Student: The target is a carboxymuconolactone decarboxylase family protein from an unclassified Bacteriovorax, possibly just one domain of it: MEFIDQFESHYNYDCNYMRKLAKDAPEAFKAFVDFLPMGQVGKSLPTDILWTAKIAAMLTEDCGACVQLNITMALEAGVNKNLVKNIIKAPENLEDRYKQIYQFAKAVAANQDGHLELQKEISKNYTAEQVAELSIAISSTRIYPTIKRALGEFKSCQLFDFSFS

The starting design is a 65-residue minibinder: NSLSLEEKKEVARILEVIVKEISELLIRIIEEKVPDPEERFELIVEVKFGRYMANMPLNAVINQN

Predicted complex (target, then binder):
């Protein structure tokens, strides 16, 4: 499928797992494609907050290529480069508003102790609509590395250095 | 280039609607006119994936502070 090749070329991201889905289970691949808009929620959220949450959630997965894809997409969306670098390399240096979202998204995604307290804090600073969108955005990041592991396509997730260009 | 941020957001919202409507029309045409099930599947998936890709820059503008 030419559009898979175009996505792979544009993002420099191995899409062989999509090709396996499309070949081996076309109806399941259709459902996967129907899912993709779930990752595009967040219209009530500032872009930098949205991508802080998505990248933080992705960091709980052991998939460097998936993290790199989210870095590239965040920069393409106009998120400040230094913010994206700090999320990856120096989360202790994040401003309080980004650190709050970072800690929340990681705890929720990884089901870490303390996620209930972090949820209460988030609920004080964000509207119900914003919290609902965060819940979907955080959840949406996790399906890709899970599918790759299930298909035996996880080798494409190994990445040692991140690019911020 | 004199568009305000709010005017840019409004244009992006309009474009998002256009992308949605074109994508839905294309799917209806494919379902109606393409008899081969395998070809029909590939074309529909391509339209949906194209909509996903087209929405990324539009959502970036809409969410801009």
């Amino acid at each position: 499928m030419e559009f898979i090749d175009q996505f792979e070329s544009h993002y420099n991201y191995d899409c062989n797992y999509m090709r396996k889905l499309a070949k081996d289970a076309p109806e399941a691949f259709k459902a996967f494609v129907d899912f993709l808009p779930m990752g595009q929620v967040g219209k009530s959220l500032p872009t930098d907050i949205l991508w802080t949450a998505k990248i933080a959630a992705m960091l709980t997965e052991d998939c460097g290529a998936c993290v790199q894809l989210n870095i590239t997409m965040a920069l393409e969306a106009g998120v400040n480069k230094n913010l994206v670098k700090n999320i990856i390399k120096a989360p202790e240096n994040l401003e309080d508003r980004y650190k709050q979202i970072y800690q929340f998204a990681k705890a929720v995604a990884a089901n870490q102790d303390g996620h209930l307290e972090l949820q209460k804090e988030i609920s004080k600073n964000y509207t119900a609509e914003q919290v609902a969108e965060l819940s979907i955005a955080i959840s949406s990041t996790r399906i890709y590395p899970t599918i790759k592991r299930a298909l035996g396509e996880f080798k494409s997730c190994q990445l040692f250095d991140f690019s911020f260009s | 280039n004199s568009l305000s941020l709010e005017e840019k957001k409004e244009v992006a919202r309009i474009l998002e609607v256009i992308v949605k409507e074109i994508s839905e029309l294309l799917i209806r045409i494919i379902e109606e006119k393409v008899p081969d099930p395998e070809e029909r599947f590939e074309l529909i998936v391509e339209v949906k994936f194209g909509r996903y890709m087209a929405n990324m820059p539009l959502n970036a503008v809409i969410n801009q502070n």

Where does it sit?

Tutor: Its second helix lies across the target's helices. Binder F41, V45, F49, Y52, M53 and M56 meet a largely hydrophobic surface that includes target F3, F7, P26, F29, L36 and M73. Binder N63 reaches target T47, just past a loop running from Q40 to P46. Binder K48 forms a salt bridge with target D34, and E16, on the first helix, forms one with target K43. All structures and binding outcomes here are computed predictions, not laboratory measurements.

Student: Each trial changes the binder and is compared with the best design so far. To begin, is F41→L favourable?

Tutor: Yes, it is predicted to be highly favourable, and it is kept. On the second helix, F41 rests against target M1, P26 and K30. Leucine gives up M1, keeps the other two and adds E27. The smaller, branched side chain probably fits this helical surface better than a flat ring.

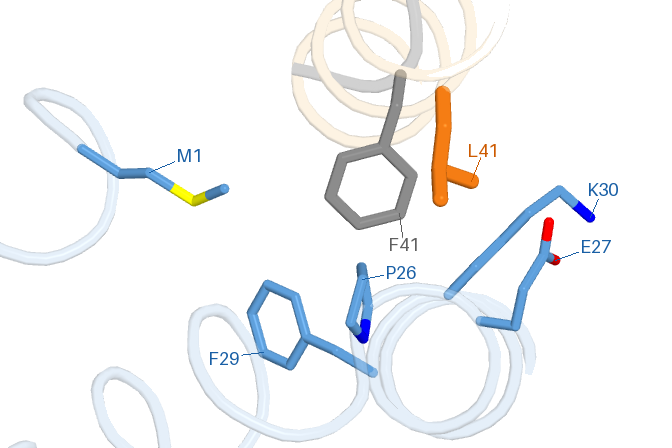
F41→L near target P26, E27 and K30, with the old side chain gray, the new one orange and target residues blue. In every panel, a dashed line is a polar contact in that particular model; the description keeps to bonds found in a majority of the models.

Student: What does I44→D do to affinity?

Tutor: It lowers the predicted affinity. I44 only grazes target K30, and aspartate lies against that lysine without forming a salt bridge. The contacts don't explain the loss, though aspartate's poor fit to helices may contribute.

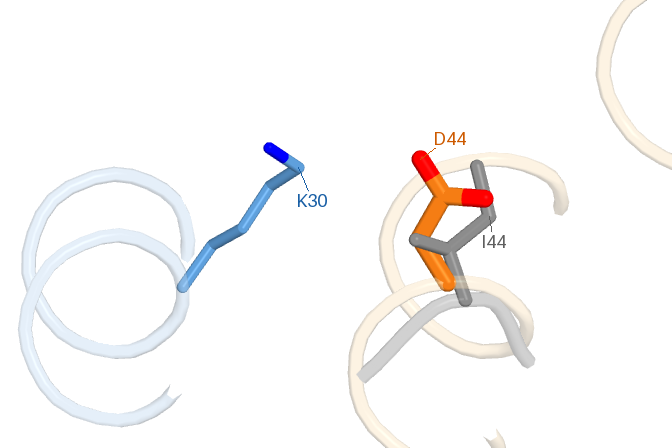
I44→D beside target K30.

Student: With E16→L + L41→F + V61→I, which way would binding move?

Tutor: Sharply downward in the prediction, with no reliable placement of the binder. E16→L removes the charge that pairs with target K43, and L41→F restores the less favoured ring. V61 has no consistent target contact to lose. The first two are plausible causes, but this trial cannot separate them.

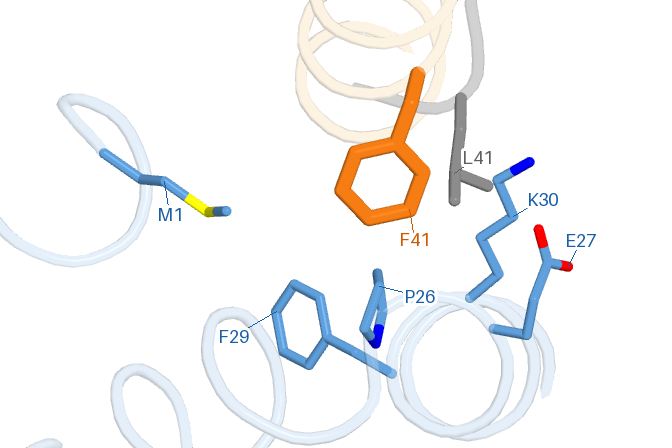
L41→F near target M1, P26, E27 and K30.

Student: Does A60→P retain, exceed or fall short of the binding of the best design so far?

Tutor: It is predicted to fall short. A60, late in the second helix, touches target A77, and proline loses that contact. The binder shifts, bringing its M56 against target F7 but breaking N63's backbone hydrogen bond to target T47. Proline has no amide hydrogen to donate, so it probably distorts this end of the helix.

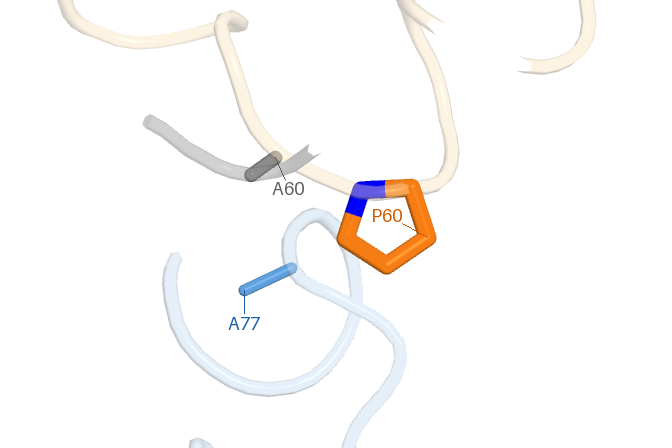
A60→P near target A77, with the old binder laid onto the new pose.

Student: Does M53→P bind more tightly or more loosely?

Tutor: Far more loosely, by prediction, and its position on the target becomes uncertain. M53 normally leans on target F7. Proline removes that long nonpolar side chain and probably kinks the helix in the middle of its binding face.

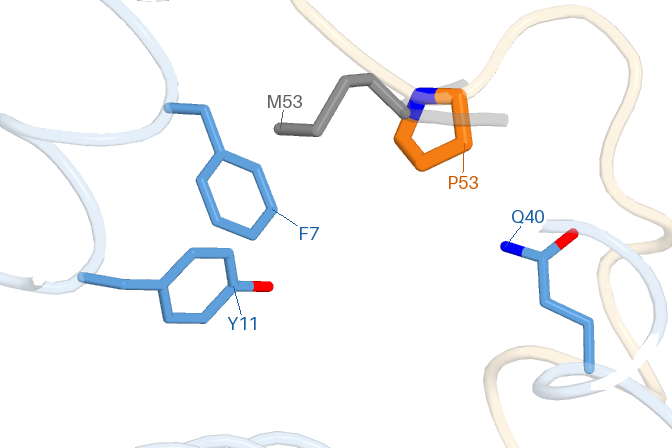
M53→P near target F7, Y11 and Q40, with the variant laid onto the earlier design's pose.

Student: Is I62→L a favourable change?

Tutor: It is predicted to be neutral, so I62 stays. Near the helix's end, isoleucine lies against target K43, while leucine only brushes it. The exact shape of that contact seems to matter little.

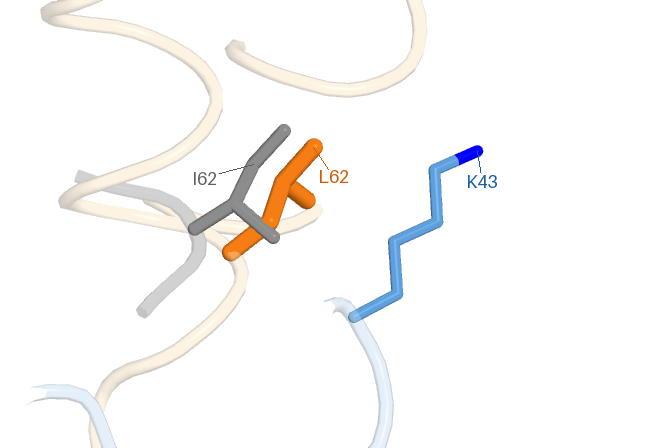
I62→L beside target K43.

Student: How does F49→L affect affinity?

Tutor: Predicted affinity drops. F49 sits among target F3, F7, V33 and L36. Leucine keeps F3 and V33 and picks up F29, but loses F7 and L36. Nearby contacts rearrange, with binder V45 trading target F3 for M1, M53 reaching F3 and M56 reaching F7. Leucine is probably too small to span this hydrophobic patch.

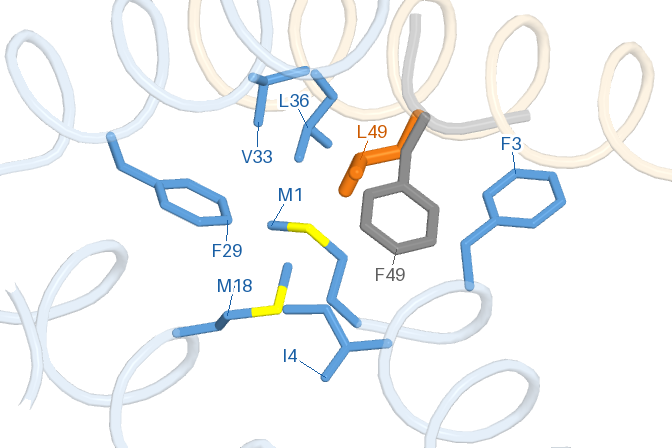
F49→L among target F3, F29, V33 and L36.

Student: If the binder acquires N63→R, which way does binding go?

Tutor: Upward in the prediction, making this the best design so far. N63 has a backbone hydrogen bond to target T47. Arginine instead hydrogen-bonds to the backbone of target Q40, V41, G42 and L45, while lying against P46, T47 and L50. Its long side chain ends in a guanidinium group, well suited to donating to a loop's carbonyl oxygens.

Its neighbours engage too. Binder M56 now touches target Q40, N59 hydrogen-bonds to Q40, and A60 makes a backbone hydrogen bond to T47. Arginine seems to anchor this whole end of the helix.

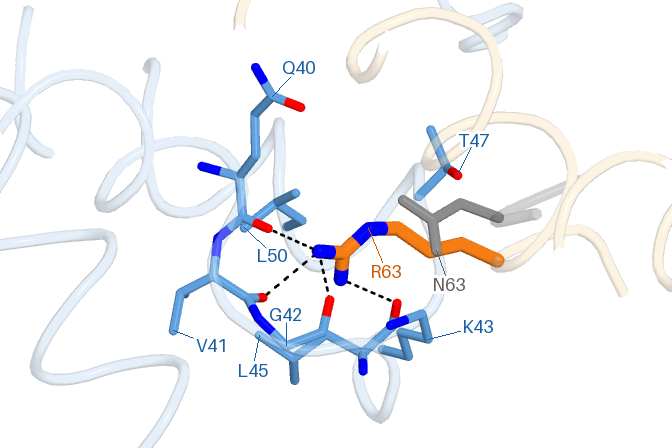
N63→R beside target Q40, V41, G42, L45, T47 and L50.

Student: Does R63→Y match that binding, exceed it or fall short?

Tutor: It falls short in the prediction. Tyrosine touches target K43 and makes a backbone hydrogen bond to T47, but arginine's bonds to the loop disappear, along with the new contacts of binder M56, N59 and A60. Bulk and a hydroxyl apparently cannot replace the guanidinium.

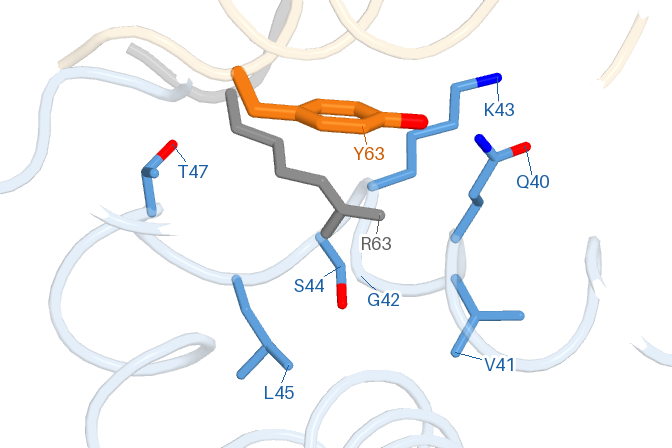
R63→Y near target Q40, G42, K43 and T47.

Student: Is binding tighter or looser with R63→V?

Tutor: It is predicted to be much looser. Valine touches target K43 and T47, with a backbone hydrogen bond to T47, but its side chain cannot bond to the loop. Binder M56 and N59 lose target Q40, and E42 loses M1, although F49 gains M18. The contacts don't clearly show why valine fares worse than tyrosine; its short reach may contribute.

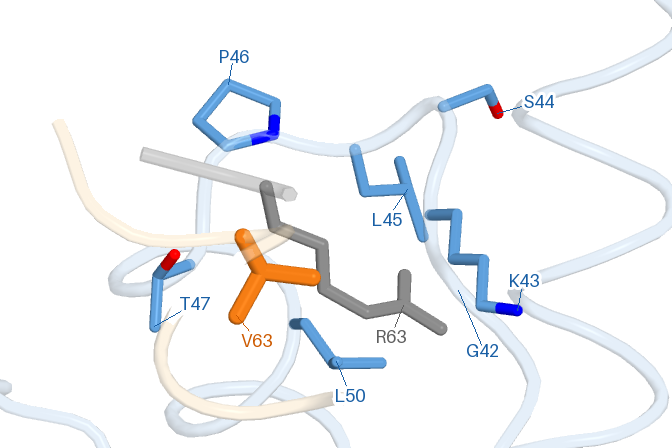
R63→V near target K43, P46, T47 and L50.

Student: Would Y52→F be favourable?

Tutor: Neither favourable nor harmful, according to the prediction, and Y52 stays. In the middle of the binding face, tyrosine contacts target L36 and Q40, with a backbone-mediated hydrogen bond to Q40. Phenylalanine keeps L36 and exchanges Q40 for P37. The hydroxyl appears dispensable while the ring remains.

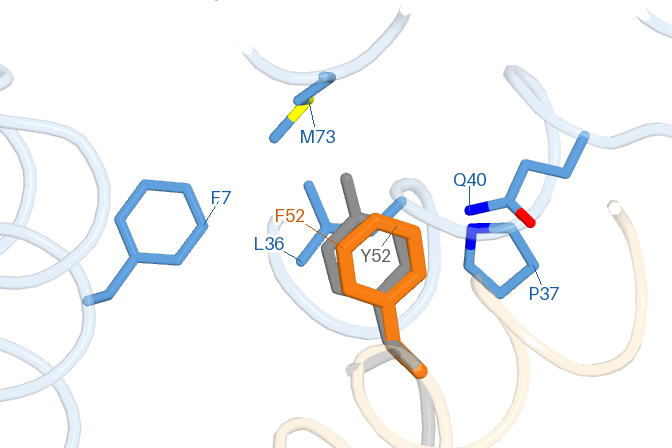
Y52→F near target L36, P37 and Q40.

Student: What does R13→E + F49→W + M56→L do to affinity?

Tutor: It raises the predicted affinity, and all three changes carry forward. Position 13, on the first helix, has no consistent target contact with either charge. W49 keeps target F3, F7, V33 and L36 and adds M18. L56 keeps target Q40 and M73 but lets go of Y11.

Elsewhere, binder N59 settles against target Q40 and bonds to its backbone, and Y52 gains P37 while losing its hydrogen bond to Q40. Binder E42 and V45 lose target M1 and V33, respectively. Tryptophan filling more of the hydrophobic patch would fit the result with leucine at 49, but no single change can take the credit.

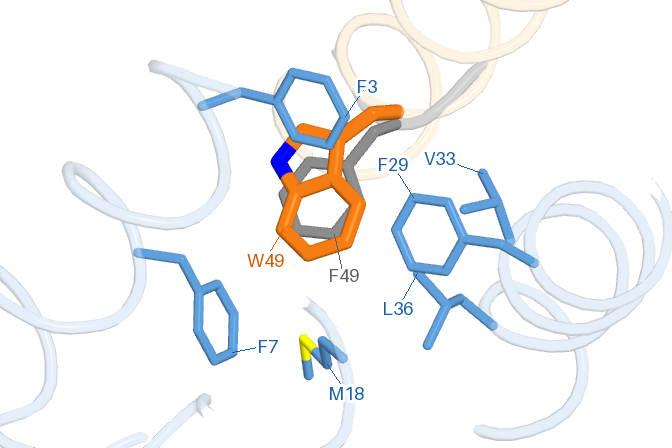
F49→W among target F3, F7, M18, V33 and L36.

Student: Where would K48→R + N59→V + R63→K take binding?

Tutor: Steeply downward in the prediction, with no dependable bound arrangement. Beforehand, binder K48 pairs with target D34, close to the like charge of K30. N59 bonds to the backbone of target Q40 and G42, and R63 holds the loop while also forming a salt bridge with target E133.

Valine cannot make N59's side-chain hydrogen bonds, and lysine keeps R63's charge without its broad spread of donors. Losing the grip on the loop is a likely cause, though K48→R may also contribute.

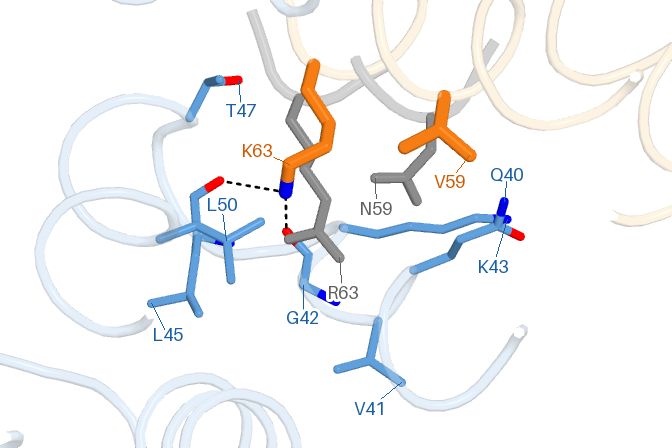
R63→K + N59→V near target Q40, V41, G42 and L45.

Student: Does S2→E retain, exceed or fall short of the current binding?

Tutor: It retains about the same predicted binding and is not kept. Position 2 lies in the binder's opening loop, where neither serine nor glutamate makes lasting contact with the target.

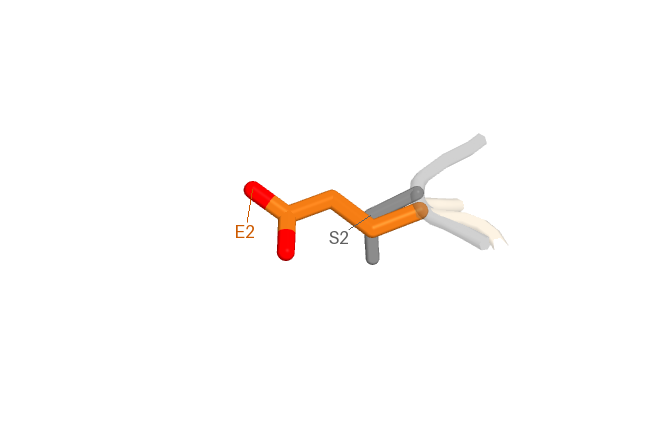
S2→E, with no target residue close enough to be drawn.

Student: Does E16→Y + I44→D + I62→D bind more tightly or more loosely?

Tutor: Much more loosely, by prediction, and the binder cannot be placed reliably. E16's salt bridge and I62's nonpolar contact both involve target K43, and both side chains are replaced. I44→D, beside target K30, is already unfavourable alone in an earlier design. Both combinations that replace E16 fare badly, but each includes another suspect, so its importance remains unproven.

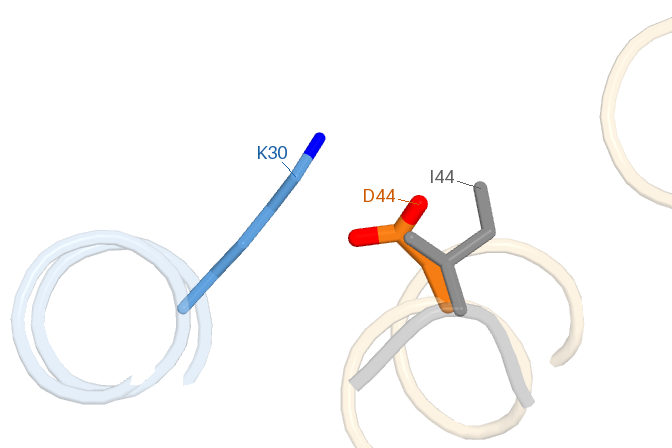
I44→D near target K30.

Student: Is R51→S favourable?

Tutor: It is neutral in the prediction, so R51 stays. Although it sits on the binding helix, neither arginine nor serine consistently touches the target there, which probably explains the tolerance.

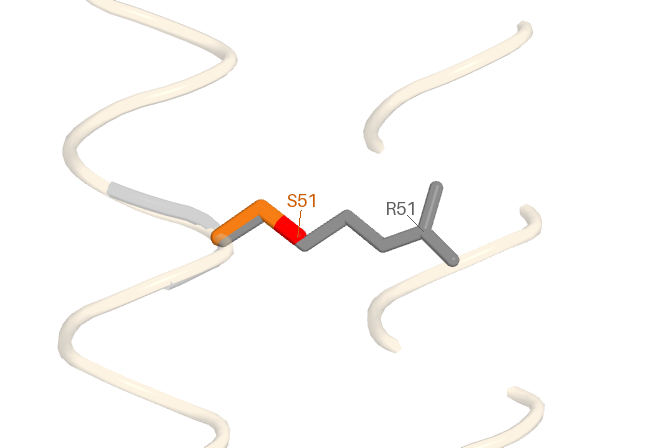
R51→S, with no target residue close enough to be drawn.

Student: Which design is best overall?

Tutor: The one carrying R13→E + F41→L + F49→W + M56→L + N63→R. It is predicted to bind far better than the start, with a confidently modelled interface: NSLSLEEKKEVAEILEVIVKEISELLIRIIEEKVPDPEERLELIVEVKWGRYMANLPLNAVIRQN

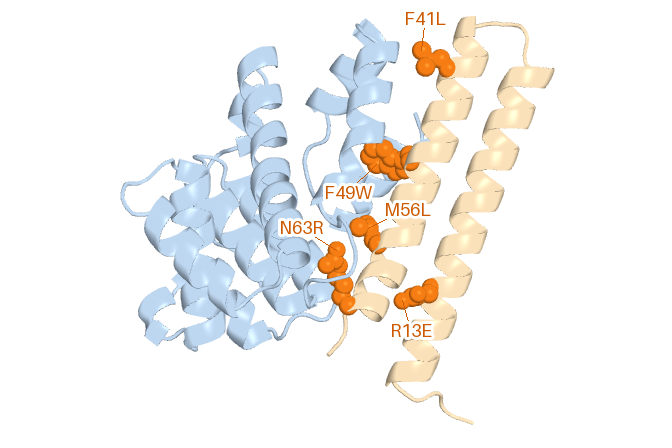
The whole final complex, with the target pale blue, the binder pale orange and side chains that differ from the start as orange spheres.

Student: So what does this target want from a binder?

Tutor: The predictions favour an unbroken helix with a hydrophobic face and a polar anchor at its end. They prefer leucine to phenylalanine at binder position 41, against target P26, E27 and K30. At 49 they favour a large aromatic over target F3, F7, V33 and L36, with tryptophan supported only in combination. Either tyrosine or phenylalanine serves at 52, flanked by nonpolar residues at 45, 53 and 56.

At 63 they favour arginine, bonding to the backbone of the target loop from Q40 to L45, with binder N59 alongside. The salt bridges from binder E16 to target K43 and from K48 to D34 seem worth preserving, though neither is tested alone. Binder positions 2, 51 and 62 tolerate the single changes tried. The predictions weigh against proline at 53 or 60, aspartate at 44, shrinking 49 to leucine, and giving up arginine at 63.